Side-chain changes in a nanobody against a ribonuclease P protein

The site on the ribonuclease P protein component from Chitinophagia posed a problem of mixed chemistry: a binder had to cover greasy patches on two helices and an adjoining loop while accommodating the polar and charged groups among them. All structures and binding effects described here were inferred by computation, not observed in experiments.

Target sequence: MSKIFTYQKKDKLKSRKQTQNLFSFGKSMTNAPLRLIYTLEKIETTDAANPMDLVLQAGVGAPTKQFKKAVQRNRVKRLLREAYRLAKPAFIAQLPLKDMRLNLFVLYMDTNVLPQSEINAKMVGLLNQLVKRIYGQA

Starting nanobody: QVQLVESGGGLVQAGGSLRLSCAASGITISTYAMAWYRQDPGKQRALVARIFNFSLTEYDDSVKGRFTISRDNAKNTVHLQMNSLKPEDTAVYYCNARLGLGRPQYWGQGTQVTVSS

Predicted structure:
Amino acid sequence: MSKIFTYQKKDKLKSRKQTQNLFSFGKSMTNAPLRLIYTLEKIETTDAANPMDLVLQAGVGAPTKQFKKAVQRNRVKRLLREAYRLAKPAFIAQLPLKDMRLNLFVLYMDTNVLPQSEINAKMVGLLNQLVKRIYGQA
Amino acid sequence: QVQLVESGGGLVQAGGSLRLSCAASGITISTYAMAWYRQDPGKQRALVARIFNFSLTEYDDSVKGRFTISRDNAKNTVHLQMNSLKPEDTAVYYCNARLGLGRPQYWGQGTQVTVSS
């Protein structure tokens, strides 16, 4: 744990509660070896004339079940963060949602770690599945 | 006032093609997810194809490979190219514009497509 973690105890607790809520009530989808869990909630707004852009929060994980060593989990998380960073602009552009909060978490669910380029492609496919699901709920 | 006006429907023989068009006014379609839905008598409208506000598309399994949705943001129009038509494709087709969940969506009046065997 970093020194920032102890200094920002309120943020830690809120982040843990958000993560617990996500895994308890979130919906999931898979593009193996990636699994995405998300919640999509309406934000209460006081100004209907100025709708708020989508609030997007994302996390990544390398579960201990698949990755016993911390160094390998950190490597997998770095690969996932880079893939998400690259995919995020197109993903957001395809979500013209207003007054919504999207929390998502992407897990790597296989012990075999793919190259970065393949993880990138899997991330794009997974996020595209999410876009389609969100709009499929007419 | 938002209007979506469909055109291009009609009667066509099985195996033929039609191109549906939807002209939008009162909105700029580049920020909307645009779609075509179909309605059979006594049933709810069902998604046929959607094009999102970037490049992503989706299709009902029954039309994949035969139908193509496209849009022309400059002309504020969306199209459905319908190839290899089957009698089962007979329905009223509606243009739809959707910005996001919890926001109004807009519907056209529909255009009849009839495919004779």
């Amino acid at each position: 744990m970093s020194k920032i973690f102890t200094y920002q105890k309120k943020d830690k607790l809120k982040s843990r509660k958000q993560t617990q809520n996500l895994f308890s009530f979130g919906k999931s989808m898979t593009n193996a070896p990636l699994r995405l869990i998300y919640t999509l909630e309406k934000i209460e707004t006081t100004d209907a004339a100025n709708p708020m852009d989508l609030v997007l929060q994302a996390g990544v994980g390398a579960p201990t079940k698949q990755f016993k060593k911390a160094v390998q989990r950190n490597r997998v998380k770095r690969l996932l963060r880079e893939a998400y960073r690259l995919a995020k602009p197109a993903f957001i552009a395809q979500l013209p949602l207003k007054d919504m909060r999207l929390n998502l978490f992407v897990l790597y669910m296989d012990t075999n770690v793919l190259p970065q380029s393949e993880i990138n492609a899997k991330m794009v496919g997974l996020l595209n599945q999410l876009v389609k699901r969100i709009y499929g709920q007419a | 006032q938002v209007q979506l006006v469909e055109s291009g429907g009609g009667l066509v023989q099985a195996g033929g093609s039609l191109r549906l068009s939807c002209a939008a006014s009162g909105i700029t379609i580049s920020t909307y997810a645009m779609a075509w839905y179909r309605q059979d008598p006594g049933k709810q409208r069902a998604l046929v194809a959607r094009i999102f506000n970037f490049s992503l598309t989706e299709y009902d399994d029954s039309v994949k490979g035969r139908f193509t949705i496209s849009r022309d943001n400059a002309k504020n129009t969306v199209h459905l190219q319908m190839n290899s038509l089957k009698p089962e494709d007979t329905a009223v087709y509606y243009c739809n514009a959707r910005l996001g969940l919890g926001r109004p969506q807009y519907w056209g009046q529909g255009t009849q497509v009839t495919v004779s065997s």

Numbering runs sequentially along each chain, without an antibody scheme, and all changes were in the nanobody. Initially, its CDR2 residues F52, F54, L56 and E58 lay against the target helices bearing A93/Q94 and V131/K132/Y135. In CDR3, L101 rested on target M100 and I134. Each mutant was compared with the parent sequence, meaning the best design up to that point.

F52->Y/L99->G left predicted binding essentially unchanged. Y52 covered target V131, K132 and Y135 as phenylalanine had, suggesting room for the hydroxyl. G99 lost a backbone hydrogen bond to target Y135, while binder N53 exchanged its hydrogen bond to target A93 for one to Y135. The parent sequence was kept.

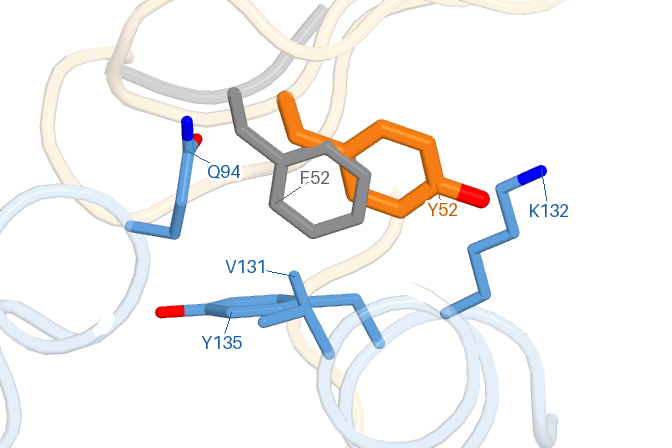
F52->Y beside target Q94, V131, K132 and Y135, with the old side chain gray, the new one orange and target residues blue. These views use one predicted model apiece and draw its polar contacts as dashes; the text counts only contacts that most of the models share.

With F52->Y/F54->Y/L56->F/L101->W, the modelled interaction got weaker, and no reliable pose emerged. Y52 had been tolerated before, so suspicion fell on the other enlargements. In particular, L56 had nestled among target Q94, N128, V131 and K132, where a rigid ring may have fitted poorly.

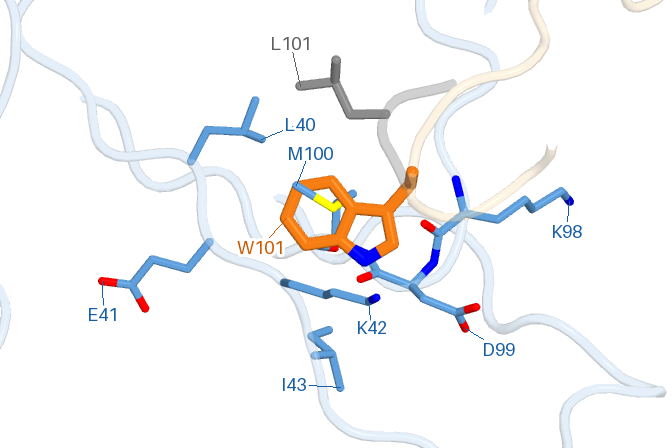
L101->W near target L40, K42 and M100, with the mutant overlaid on the parent's pose.

T57->A/L99->K was predicted to diminish binding. Binder T57 had only grazed target K132, and L99 had bonded to target Y135 through its backbone, which lysine could also supply. These contacts did not explain the loss, and the mutant could not be placed with confidence.

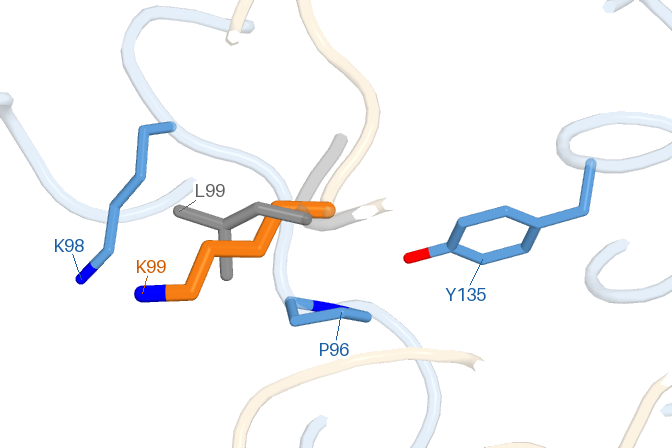
L99->K near target P96, K98 and Y135, superimposed on the parent's pose.

F52->L/N53->R/L101->Y also weakened the modelled interaction, leaving the binding geometry uncertain. It removed the ring that had covered target V131, K132 and Y135, and replaced the small hydrogen-bonding N53 with a long cation. Either could have disturbed CDR2, as could tyrosine the nonpolar contact of CDR3.

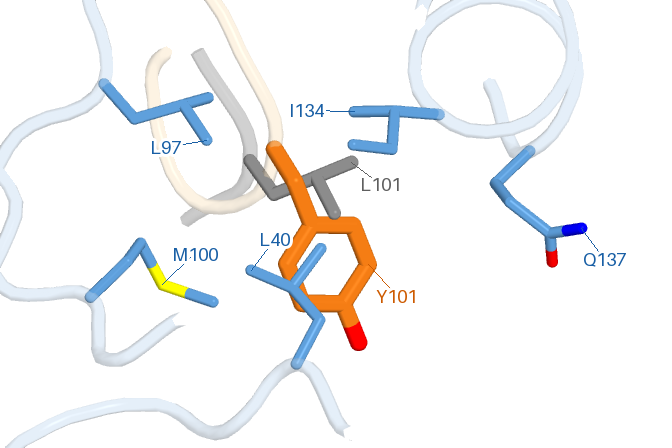
L101->Y among target L40, L97, M100, I134 and Q137.

Predicted binding fell with R50->M/F52->E/E58->W/G100->H, and no dependable pose was found. Binder R50 and F52 had both leaned on target Y135, and E58 on target K132. A carboxylate in place of the ring and loss of the acid beside the lysine were plausible, but inseparable, costs.

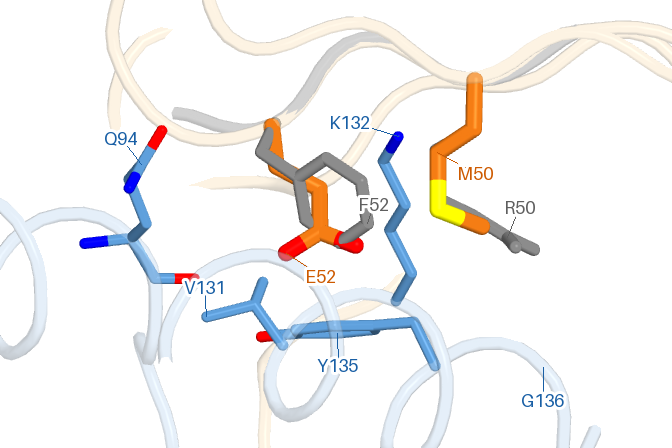
F52->E and R50->M near target V131, K132 and Y135, overlaid on the parent's pose.

R50->M/L99->D/L101->V gave a weaker modelled interaction without a well-defined pose. Valine may have been too short to reach target M100 and I134 as leucine had, while methionine removed the charged group that had lain near target Y135.

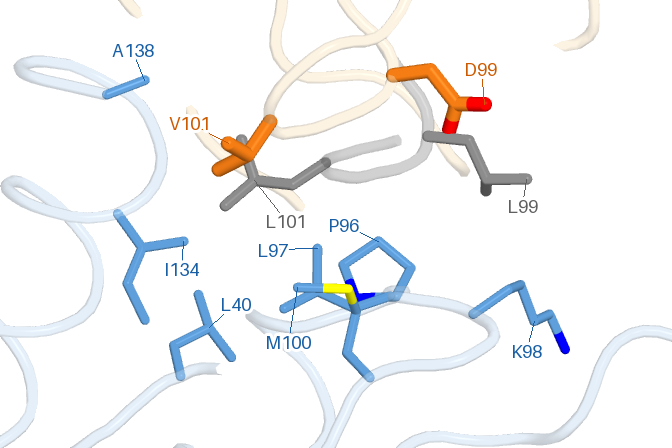
L101->V and L99->D near target L40, P96, L97, M100 and I134.

S55->I/L101->F was predicted to diminish binding, and its placement was unresolved. Binder S55 had merely brushed target Q94, so isoleucine may have strained the CDR2 turn. Every replacement of L101, larger or smaller, had now accompanied a loss, suggesting that leucine suited its nonpolar patch, although none was tested alone.

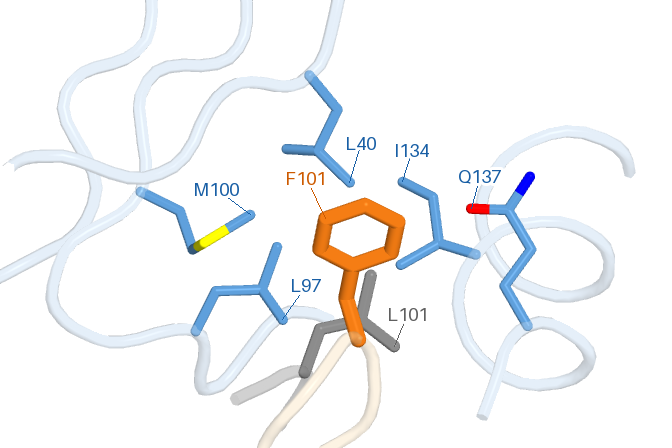
L101->F beside target L40, L97, M100 and I134.

The modelled interaction got weaker with F52->G/L56->F/T57->I/L99->P, which yielded no trustworthy pose. Glycine removed the side chain covering target V131, K132 and Y135, and proline, lacking an amide hydrogen, may have disrupted the backbone bond to Y135. The starting design remained the parent sequence.

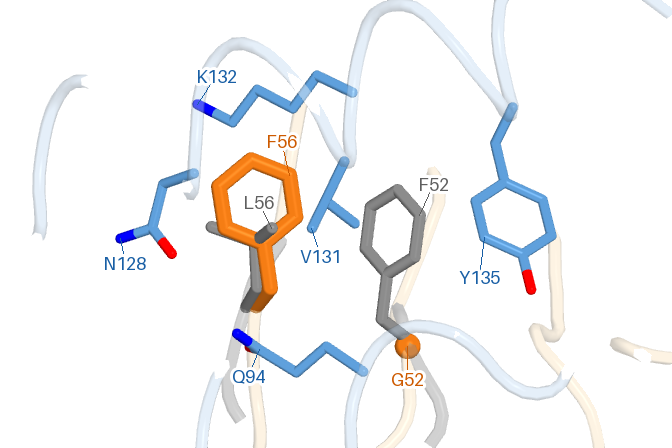
L56->F and F52->G near target Q94, N128, V131, K132 and Y135, laid onto the parent's pose.

N53->L/F54->I/G100->V was predicted to boost binding greatly. L53 gave up asparagine's hydrogen bond to target A93 and settled against Q94, P96 and Y135, while I54 touched only Q94. Where glycine had made little contact, V100 met target P96, L97 and Y135, and neighboring L101 gained a backbone hydrogen bond to target I134. Covering the nonpolar loop from both CDRs probably outweighed the contacts lost at binder F52, L56 and E58. This mutant became the parent sequence.

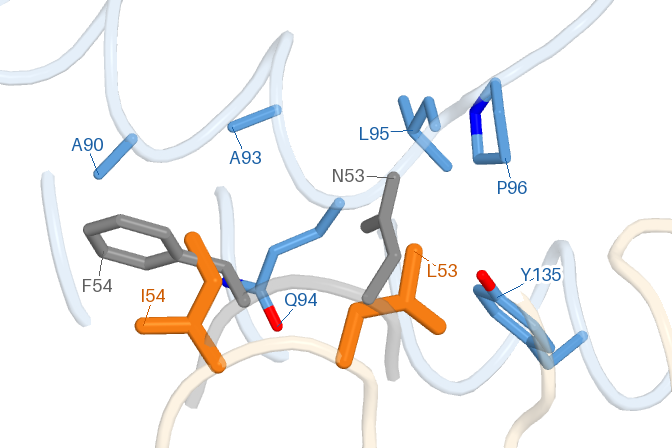
N53->L and F54->I beside target A93, Q94, P96 and Y135.

With F52->Y/S55->G/E58->D/L99->D, the modelled interaction got stronger. The shorter D58 formed a salt bridge with target K132, which glutamate had scarcely reached, and Y52 retained contact with K132 and Y135. G55 made no lasting contact but may have eased the turn, since binder L53 and I54 gained backbone hydrogen bonds to target Q94. D99 stayed peripheral, and L101 lost its bond to target I134. All four changes were carried forward.

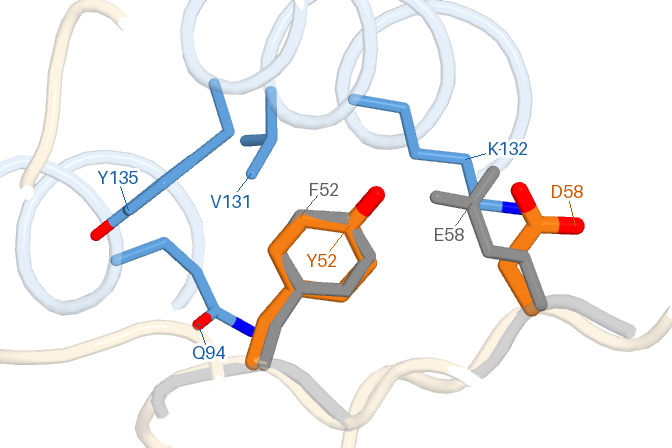
F52->Y and E58->D near target Q94, V131, K132 and Y135.

T57->W/P104->R was predicted to boost binding and entered the parent sequence. W57 only skimmed target K132, as threonine had, and position 104 stayed clear of the target. Binder L101 regained its backbone bond to target I134, while L53 and I54 lost some packing. Direct contacts did not account for the gain.

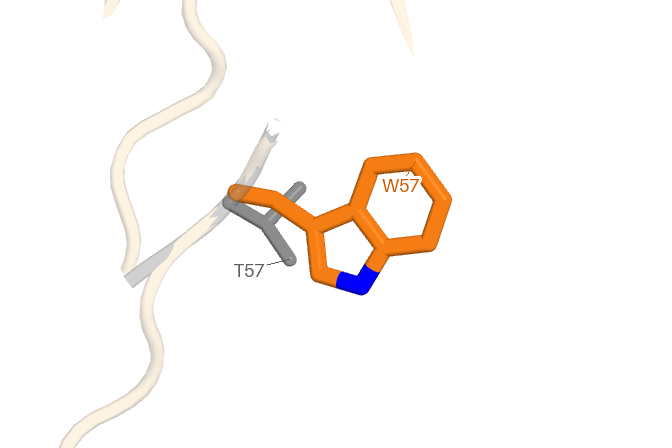
T57->W, with no target residue near enough to be drawn.

Y52->R/R98->K/V100->A made the modelled interaction far weaker, with no credible pose. Arginine put a positive charge where a ring had lain against target K132. Lysine replaced the residue that had hydrogen-bonded to the backbone of target Y135, and alanine shrank the side chain lodged among L95, P96, L97 and Y135. Each could have contributed.

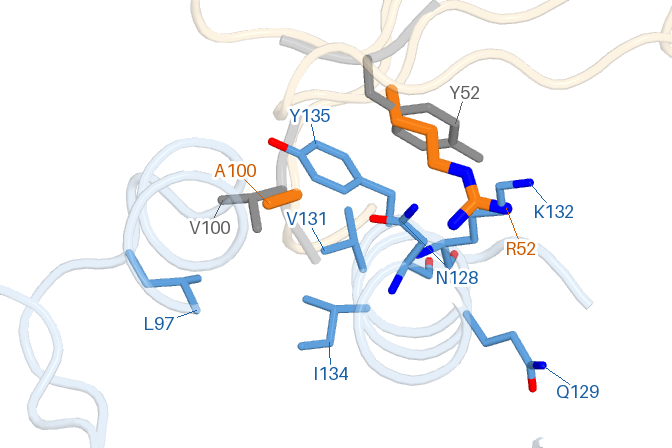
V100->A and Y52->R near target L97, V131, K132 and Y135, superimposed on the parent's pose.

L53->N/I54->F/D58->E/D99->L, which restored four starting residues, was predicted to diminish binding sharply. The pose became uncertain, so valine at binder position 100 was evidently insufficient. The likely costs were leucine's packing on target Q94 and P96 and aspartate's salt bridge with target K132.

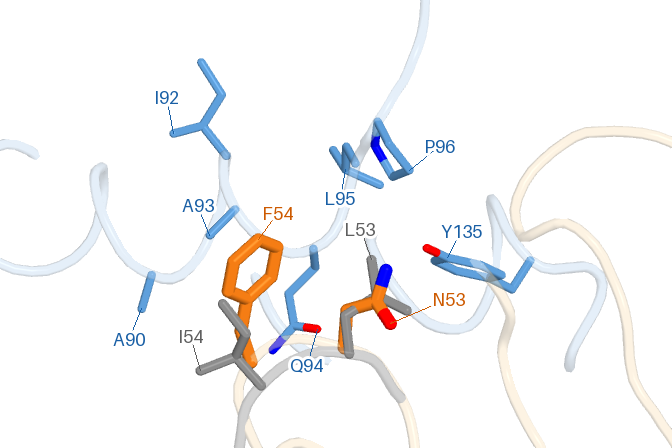
I54->F and L53->N near target A93, Q94, P96 and Y135, overlaid on the parent's pose.

Under L53->N/I54->L/V100->A, the modelled interaction got much weaker. N53 touched target Q94 but not P96, and both N53 and L54 lacked the earlier backbone bonds to Q94. A100 kept target L97 and Y135 but lost L95 and P96, and binder R98 lost its bond to Y135. New contacts from binder T31, W57 and L101 apparently could not make up for this looser hold on the loop.

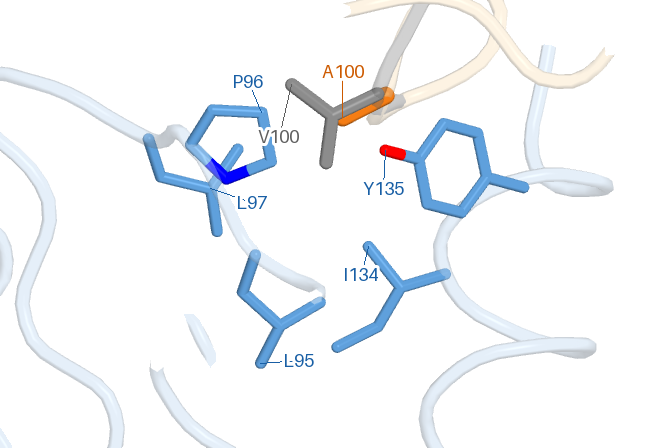
V100->A facing target L95, P96, L97, I134 and Y135.

D58->T/V100->I was predicted to diminish binding greatly. T58 offered target K132 a neutral hydrogen bond in place of the salt bridge, whereas I100 kept valine's contacts and added target I134. The lost charge pair was the more evident cause, although crowding by isoleucine could not be excluded.

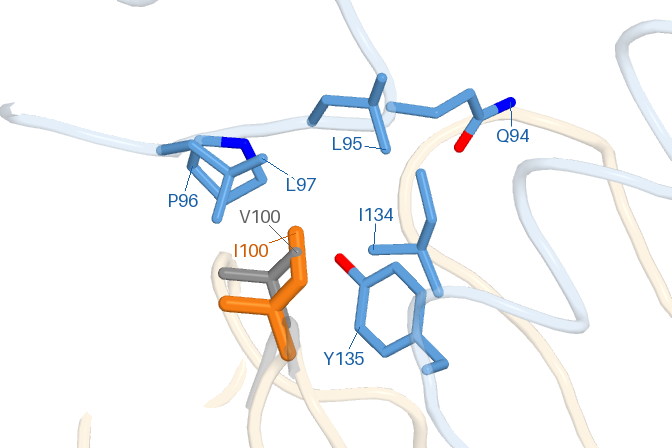
V100->I among target L95, P96, L97, I134 and Y135.

The best design overall carried F52->Y/N53->L/F54->I/S55->G/T57->W/E58->D/L99->D/G100->V/P104->R. Its predicted binding far exceeded that of the starting nanobody, although the interface was modelled with only moderate confidence.

Final nanobody: QVQLVESGGGLVQAGGSLRLSCAASGITISTYAMAWYRQDPGKQRALVARIYLIGLWDYDDSVKGRFTISRDNAKNTVHLQMNSLKPEDTAVYYCNARDVLGRRQYWGQGTQVTVSS

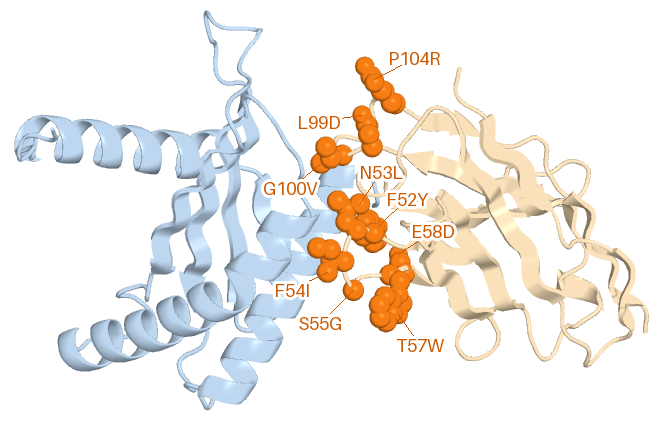
The whole final complex, with the target pale blue, the nanobody pale orange and side chains that differ from the start as orange spheres.

The predictions favored aliphatic binder side chains around the target's L95–L97 loop: leucine at 53, valine at 100 and leucine at 101. Along the helices they favored I54 against target A93, L56 against N128, V131 and K132, an aromatic ring at 52 against K132 and Y135, and aspartate at 58 to pair with K132. Hydrogen bonds to target Q94 and I134, and from binder R98 and R50 to target Y135 and Q137, completed the interface. Because changes always came in groups, these preferences remained inferences. On that basis, the features to avoid were nonaromatic residues at binder position 52, rings at 56 or 101, a return to asparagine at 53, very small side chains at 100 and loss of the short acid at 58.